Student: How does a small helical binder grip a patch where greasy methionines and prolines lie among charged side chains and polar backbone? That is the problem posed by this site on pseudoazurin from Vibrio.

The target: MKKYLLLVSLLLQSTSLIAQEHKIKMLDFGKDGGMVFEPGFIAAEPGDKITFIPTTSGHFVRSSLVPNGATEWLSTMDEEYSITVEKEGVYVYYCPPHLSMAMLGVIQVGKASGKIQVTEKMKSFNRRQIMNKQRIWSYLEQVEWTEK

The starting binder: QSDSEEELKKFIKKLVEMFKNGKASEKDLEKAGEKLMKFKEKFSKGNPSPEAQKVIDKAYYELDKIVDRVFGQ

Folding the sequences together gives this model.
Amino acid sequence: MKKYLLLVSLLLQSTSLIAQEHKIKMLDFGKDGGMVFEPGFIAAEPGDKITFIPTTSGHFVRSSLVPNGATEWLSTMDEEYSITVEKEGVYVYYCPPHLSMAMLGVIQVGKASGKIQVTEKMKSFNRRQIMNKQRIWSYLEQVEWTEK
Amino acid sequence: QSDSEEELKKFIKKLVEMFKNGKASEKDLEKAGEKLMKFKEKFSKGNPSPEAQKVIDKAYYELDKIVDRVFGQ
């Protein structure tokens, strides 16, 4: 009985300690150039909160790719927008008025699989970008894939 | 309207006309994107009115439409 109570306590304690908030600025200019989410890549865990901060005006958030079963995202112009990420995988999002400028970002939540399928989908998405065309690839390179 | 707003409106009319004439190359659209970023930077420093922000938003919308029709699938 004492062993099982300790195990349950440790499991409950560890789940409550791993949820975090990640703040992402929406900027006209940042470290990665013009029209950025900063940071452009983050690694998160299921249960983490993502908060988009409208630091300069004219930006909002829409999802381009979410894992199967995840809810798609859409905020309004200049909204401080928060979501909780529950489904594991790769999320790709962008600012709709600035898609051509590659104002976009990547979030890895937990384990990521399907590298080939994600890459192929993002080739189509990348055609919409006329500036900073390498930006999405530089963020996707930071994903730790469980398969090739 | 400020001089910058009027300049942006003229630019958008020119961009739309290039598309209608089938003259929008990838280089032309890249240069248009660079110009829009310069307008956005200028407006951000000036704390744009709601009207100026609408002009900029429409400019990006029109560019995105052209890029989508020419290069998107």

Tutor: Mostly through its second and third helices, which face a surface built largely of loops. Every structure and outcome here is computed, with nothing measured in a lab. Each trial is compared with the parent sequence, the best design up to that point.

Student: Rate D68E, in helix 3: does it help, hurt, or stay neutral?

Tutor: Neutral, by prediction. The binder's D68 lies against target R128 and forms a salt bridge with it. The longer glutamate keeps the contact but loses the bridge, which suggests that this pairing matters little. The parent sequence stays.

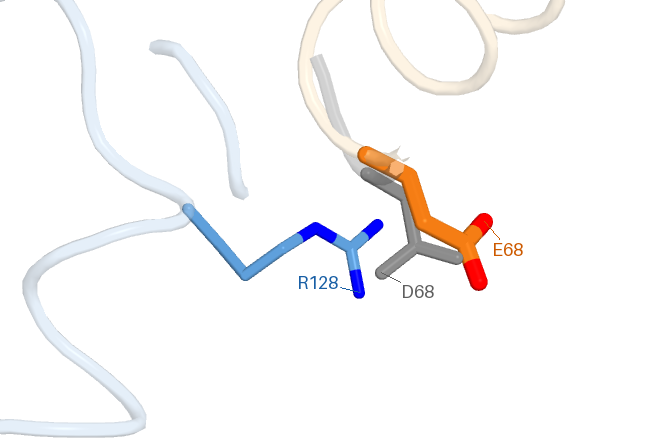
D68E beside target R128, with the old side chain gray, the new one orange and target residues blue. Here and below, any dashes link polar atoms that lie close in one sampled model; only those that persist from model to model count as bonds in the text.

Student: Does L63I, also in helix 3, make a better or a worse binder?

Tutor: A worse one, as modelled, so leucine remains. It only grazes target M101 and I130, yet with isoleucine the complex cannot be placed reliably. Branching next to the backbone may suit the helix or its packing less well.

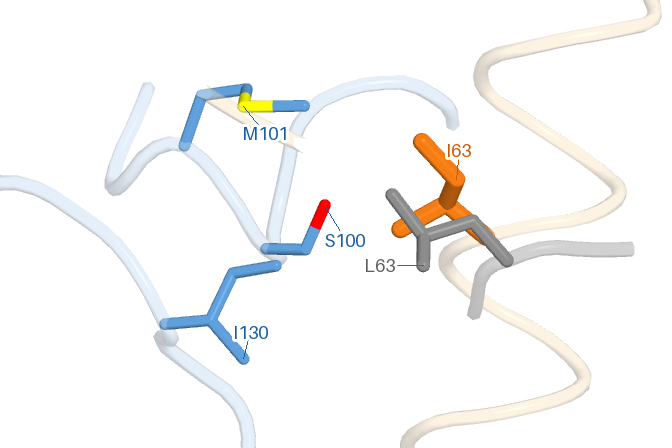
L63I near target S100, M101 and I130.

Student: Rank K40E, in helix 2, against the parent sequence. Which binds more strongly?

Tutor: The parent is predicted to, and is kept. Its lysine rests on target D28 and M35, forms a salt bridge with D28 and hydrogen-bonds to the backbone of target S57. Glutamate gives no dependable pose, plausibly because it sets one negative charge against another.

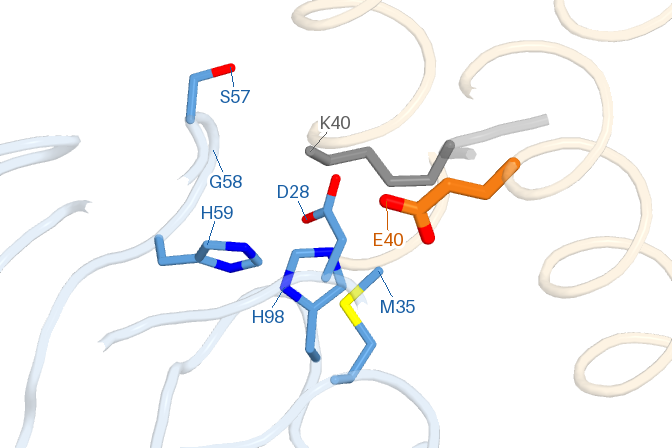
K40E with target D28, M35 and S57.

Student: How do you rate G33F, in helix 2?

Tutor: Computed as neutral, so it is not adopted. Glycine scarcely reaches target M101, I130 and M131, whereas the ring settles on S100 and M101. Binder E26 gains contact with target I130 and a salt bridge to K133, but binder M37, K40 and S44 each lose an interaction. The changes seem to cancel.

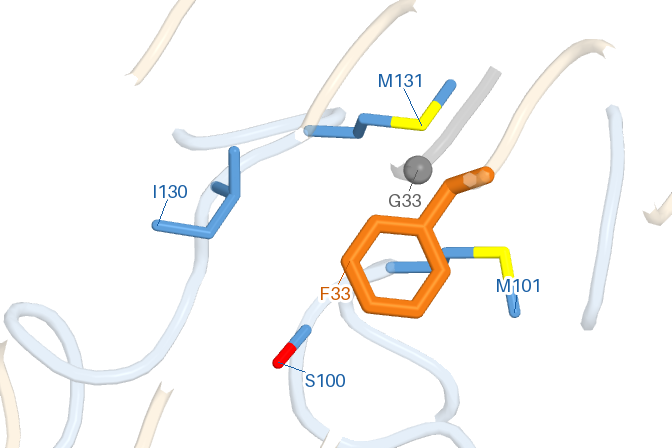
G33F with target S100, M101, I130 and M131.

Student: And is the binder better or worse with G33M?

Tutor: Neither; the prediction stays comparable, and glycine stays too. Flexible methionine covers target S100, M101, I130 and M131, and binder E26 again pairs with target K133. However, binder E34 and M37 leave target M131, and binder S44 loses its hydrogen bond. Filling this space apparently just trades contacts.

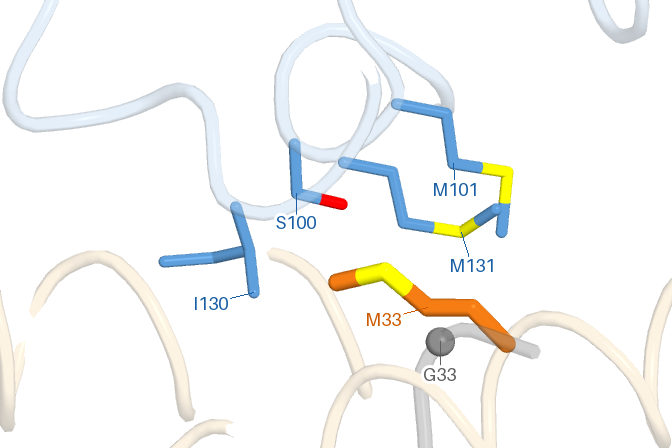
G33M with target S100, M101, I130 and M131.

Student: Which ranks higher, D57G in helix 3 or the parent sequence?

Tutor: The parent is expected to bind more strongly, and stands. Its aspartate only brushes target M77, but the glycine variant has no trustworthy placement. Glycine's flexibility may weaken the helix.

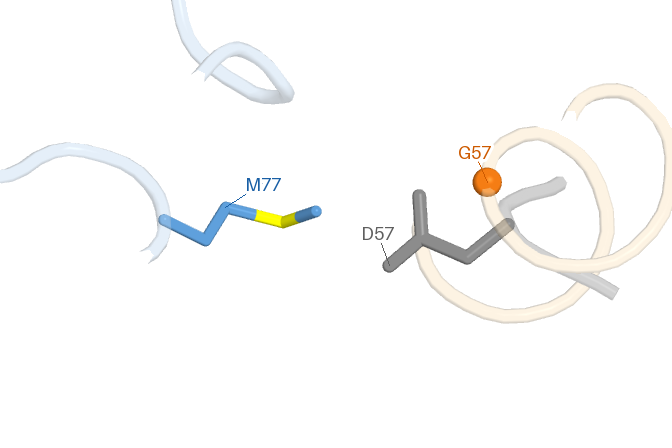
D57G near target M77.

Student: Does L29N, in helix 2, help or hurt?

Tutor: It hurts greatly in the prediction and is discarded. Leucine hardly meets target I130, so that contact cannot readily explain why asparagine leaves the pose uncertain. Perhaps leucine supports the binder's own hydrophobic core.

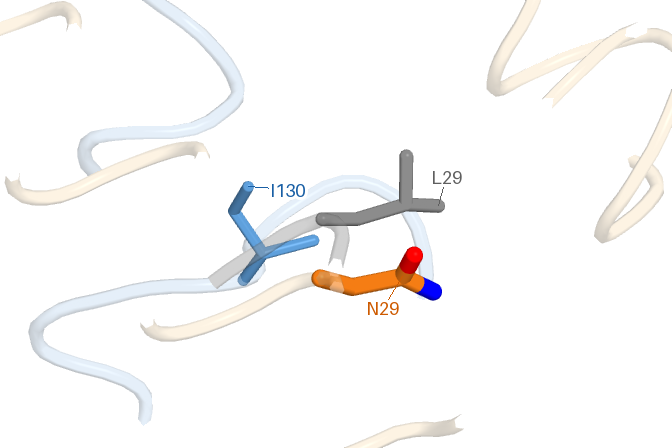
L29N near target I130, with the variant laid onto the earlier design's pose.

Student: Is D64Q, in helix 3, a change for better or worse?

Tutor: Far better, as modelled, and it becomes the parent sequence. Aspartate forms a salt bridge with target R128. Glutamine gives that up, nestles against target L99 and S100, and hydrogen-bonds to the backbone of S100 and R128. Binder Y61 also gains contact with target P96 and P97. The longer, neutral amide can both donate and accept hydrogen bonds, which probably suits this stretch of backbone.

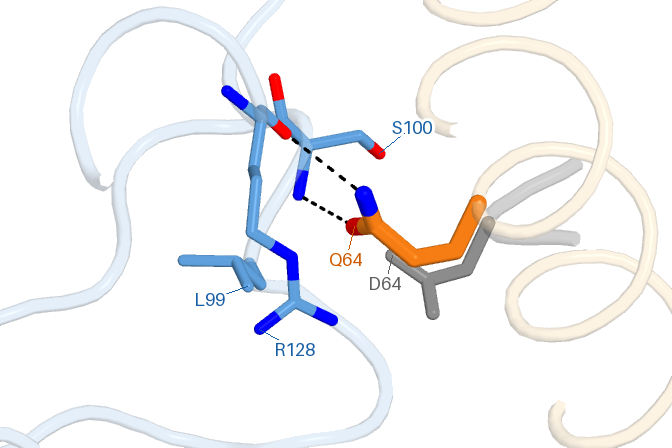
D64Q with target L99, S100 and R128.

Student: Rank D57N against this new parent.

Tutor: The variant is predicted to bind more strongly, and is carried forward. Aspartate now skims target G58, M77 and P97. Asparagine packs against P97, while binder Q53 reaches target G58. Shedding the charge while keeping the size likely makes it easier to approach these nonpolar neighbors.

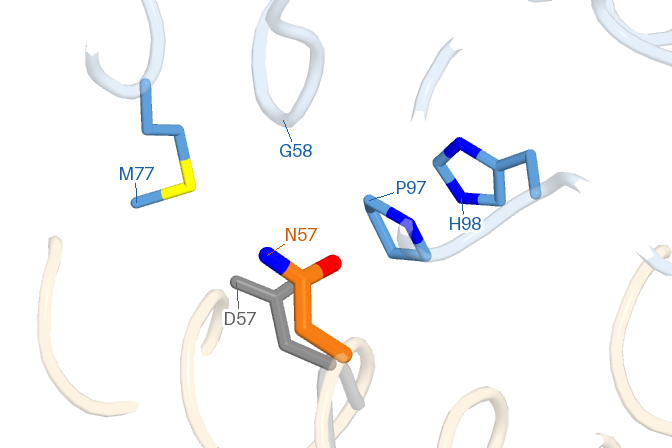
D57N with target G58, M77 and P97.

Student: What is your rating for V67F, in helix 3?

Tutor: It hurts predicted binding, so valine is retained. Valine sits against target R128, whereas phenylalanine lies on S100 and I130. Binder N57 shifts from target P97 to G58 and M77, and binder E34 and Q53 lose contacts. The bulky ring may nudge the whole binder out of position.

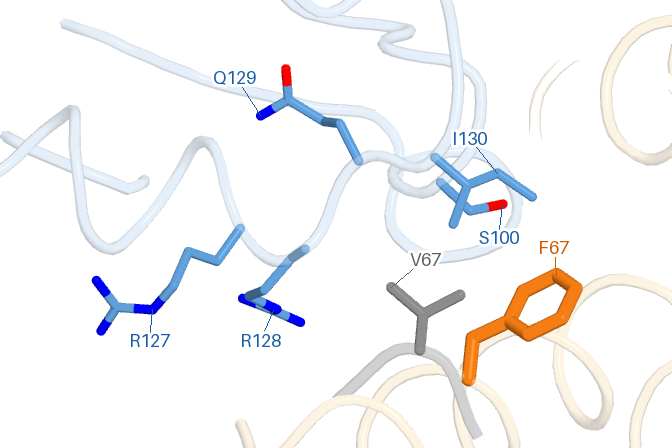
V67F with target S100, R128 and I130.

Student: K40R keeps the positive charge. Better or worse?

Tutor: Worse, by computation, and lysine stays. Arginine reproduces its interactions with target D28, M35 and S57, so the local contacts don't explain the result. Elsewhere, binder Q53 loses target S57 and G58, and binder N57 loses P97, though similar losses need not always be costly.

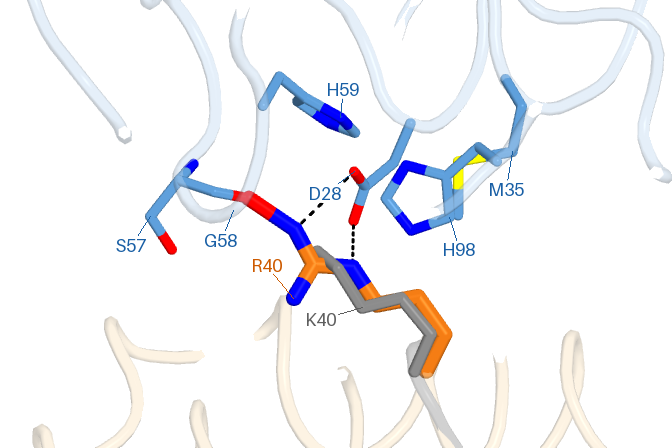
K40R with target D28, M35 and S57.

Student: Between Y60H, in helix 3, and the parent sequence, which binds more strongly?

Tutor: Neither; they look equivalent in the model, so the parent continues. Both rings lie against target P97, H98 and M101. Histidine adds a hydrogen bond to H98, while binder Q53 and N57 each lose a contact. An extra hydrogen bond is no guarantee of a gain.

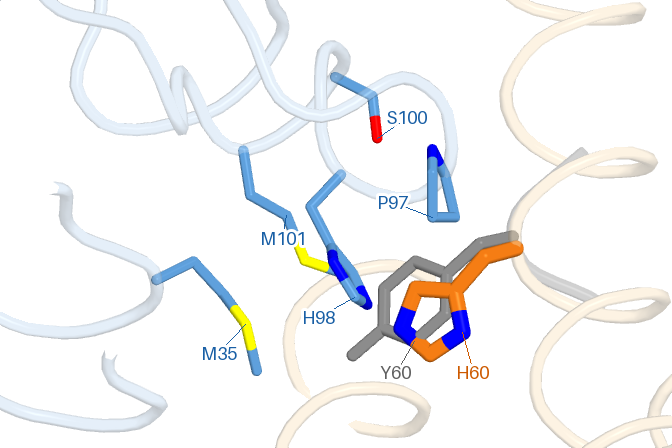
Y60H with target P97, H98 and M101.

Student: Rate N57Q for me.

Tutor: Predicted neutral, so asparagine stays. Glutamine keeps target P97 and extends to M77, but binder Q53 lets go of target S57 and G58. Either uncharged amide seems acceptable here.

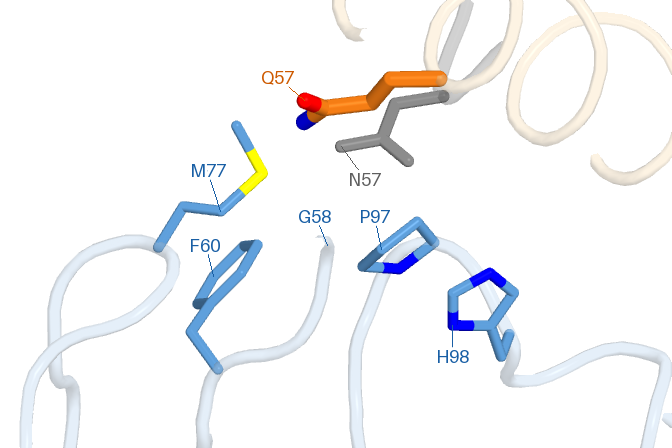
N57Q with target G58, M77 and P97.

Student: Does Q73W, at the binder's C-terminus, make it better or worse?

Tutor: Neither; modelled binding is comparable, and the replacement is dropped. Neither glutamine nor tryptophan makes lasting contact with the target from this loop, so the large ring presumably has nothing to bury itself against.

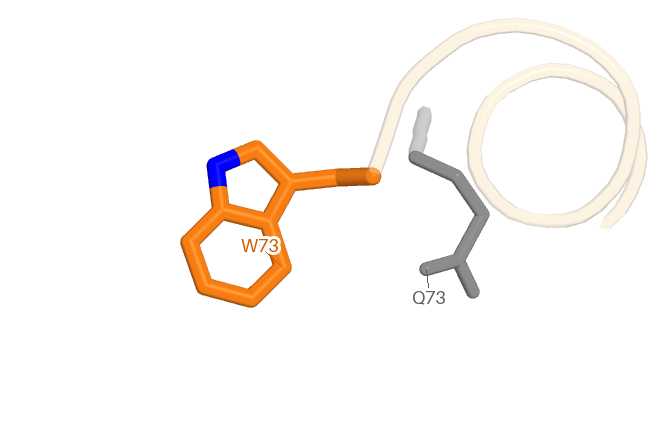
Q73W with the old binder laid onto the new pose and no target residue close enough to draw.

Student: How does S44R, in helix 2, rank against the parent sequence?

Tutor: They are level in the prediction, so serine remains. It hydrogen-bonds to target D28, which arginine only just reaches despite its opposite charge. Binder Q53 and N57 also lose contacts, much as with K40R, but with no evident penalty. The serine's bond appears dispensable.

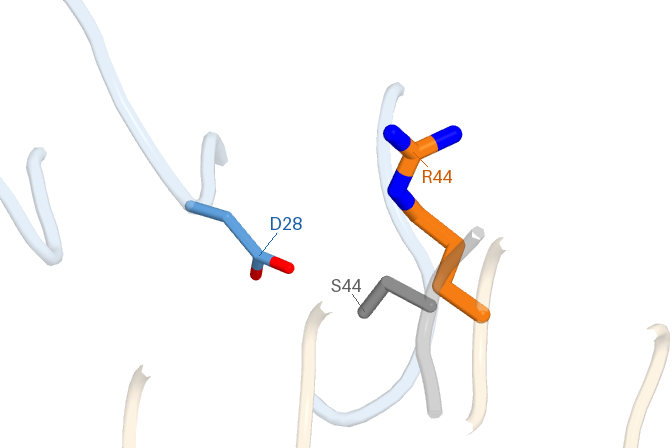
S44R beside target D28.

Student: Does Y60F help, hurt, or change nothing?

Tutor: It helps, as computed, and is adopted. Phenylalanine keeps target P97, H98 and M101 and adds M35. Binder N57 moves from target P97 to M77, while binder Q53 and Y61 each lose a contact. This largely greasy spot probably prefers a nonpolar ring to the more polar tyrosine or histidine.

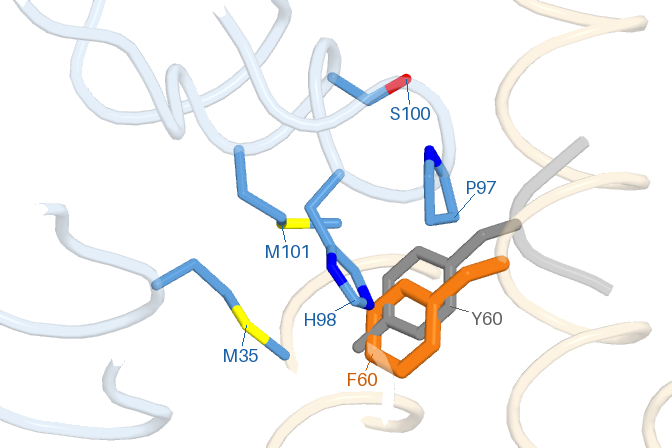
Y60F with target M35, P97, H98 and M101.

Student: Which design is best overall?

Tutor: The one combining D64Q, D57N and Y60F. It is predicted to bind far better than the starting binder, with a confidently modelled interface.

Its sequence: QSDSEEELKKFIKKLVEMFKNGKASEKDLEKAGEKLMKFKEKFSKGNPSPEAQKVINKAFYELQKIVDRVFGQ

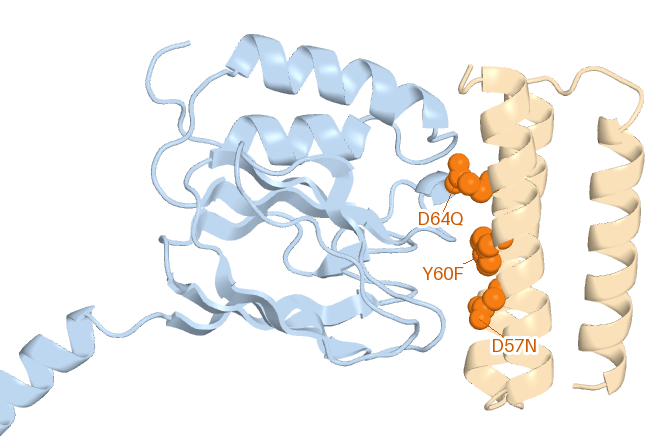
The whole final complex, with the target pale blue, the binder pale orange and side chains that differ from the start as orange spheres.

Student: So what does this target want from a binder?

Tutor: The predictions favor uncharged side chains along the middle of helix 3. That means glutamine at binder position 64 to hydrogen-bond with the backbone of target S100 and R128, phenylalanine at 60 against target M35, P97, H98 and M101, and an amide at 57 near target M77 and P97. Leucine at 63 and compact valine at 67 cover target I130.

On helix 2, they favor lysine at 40, paired with target D28. Binder E34, M37 and E41 also pack against the target, though no trial tests them.

They disfavor glutamate or arginine at binder position 40, glycine at 57, isoleucine at 63, phenylalanine at 67 and especially asparagine at 29. Extra bulk at 33, 44, 68 or 73 brings no predicted gain.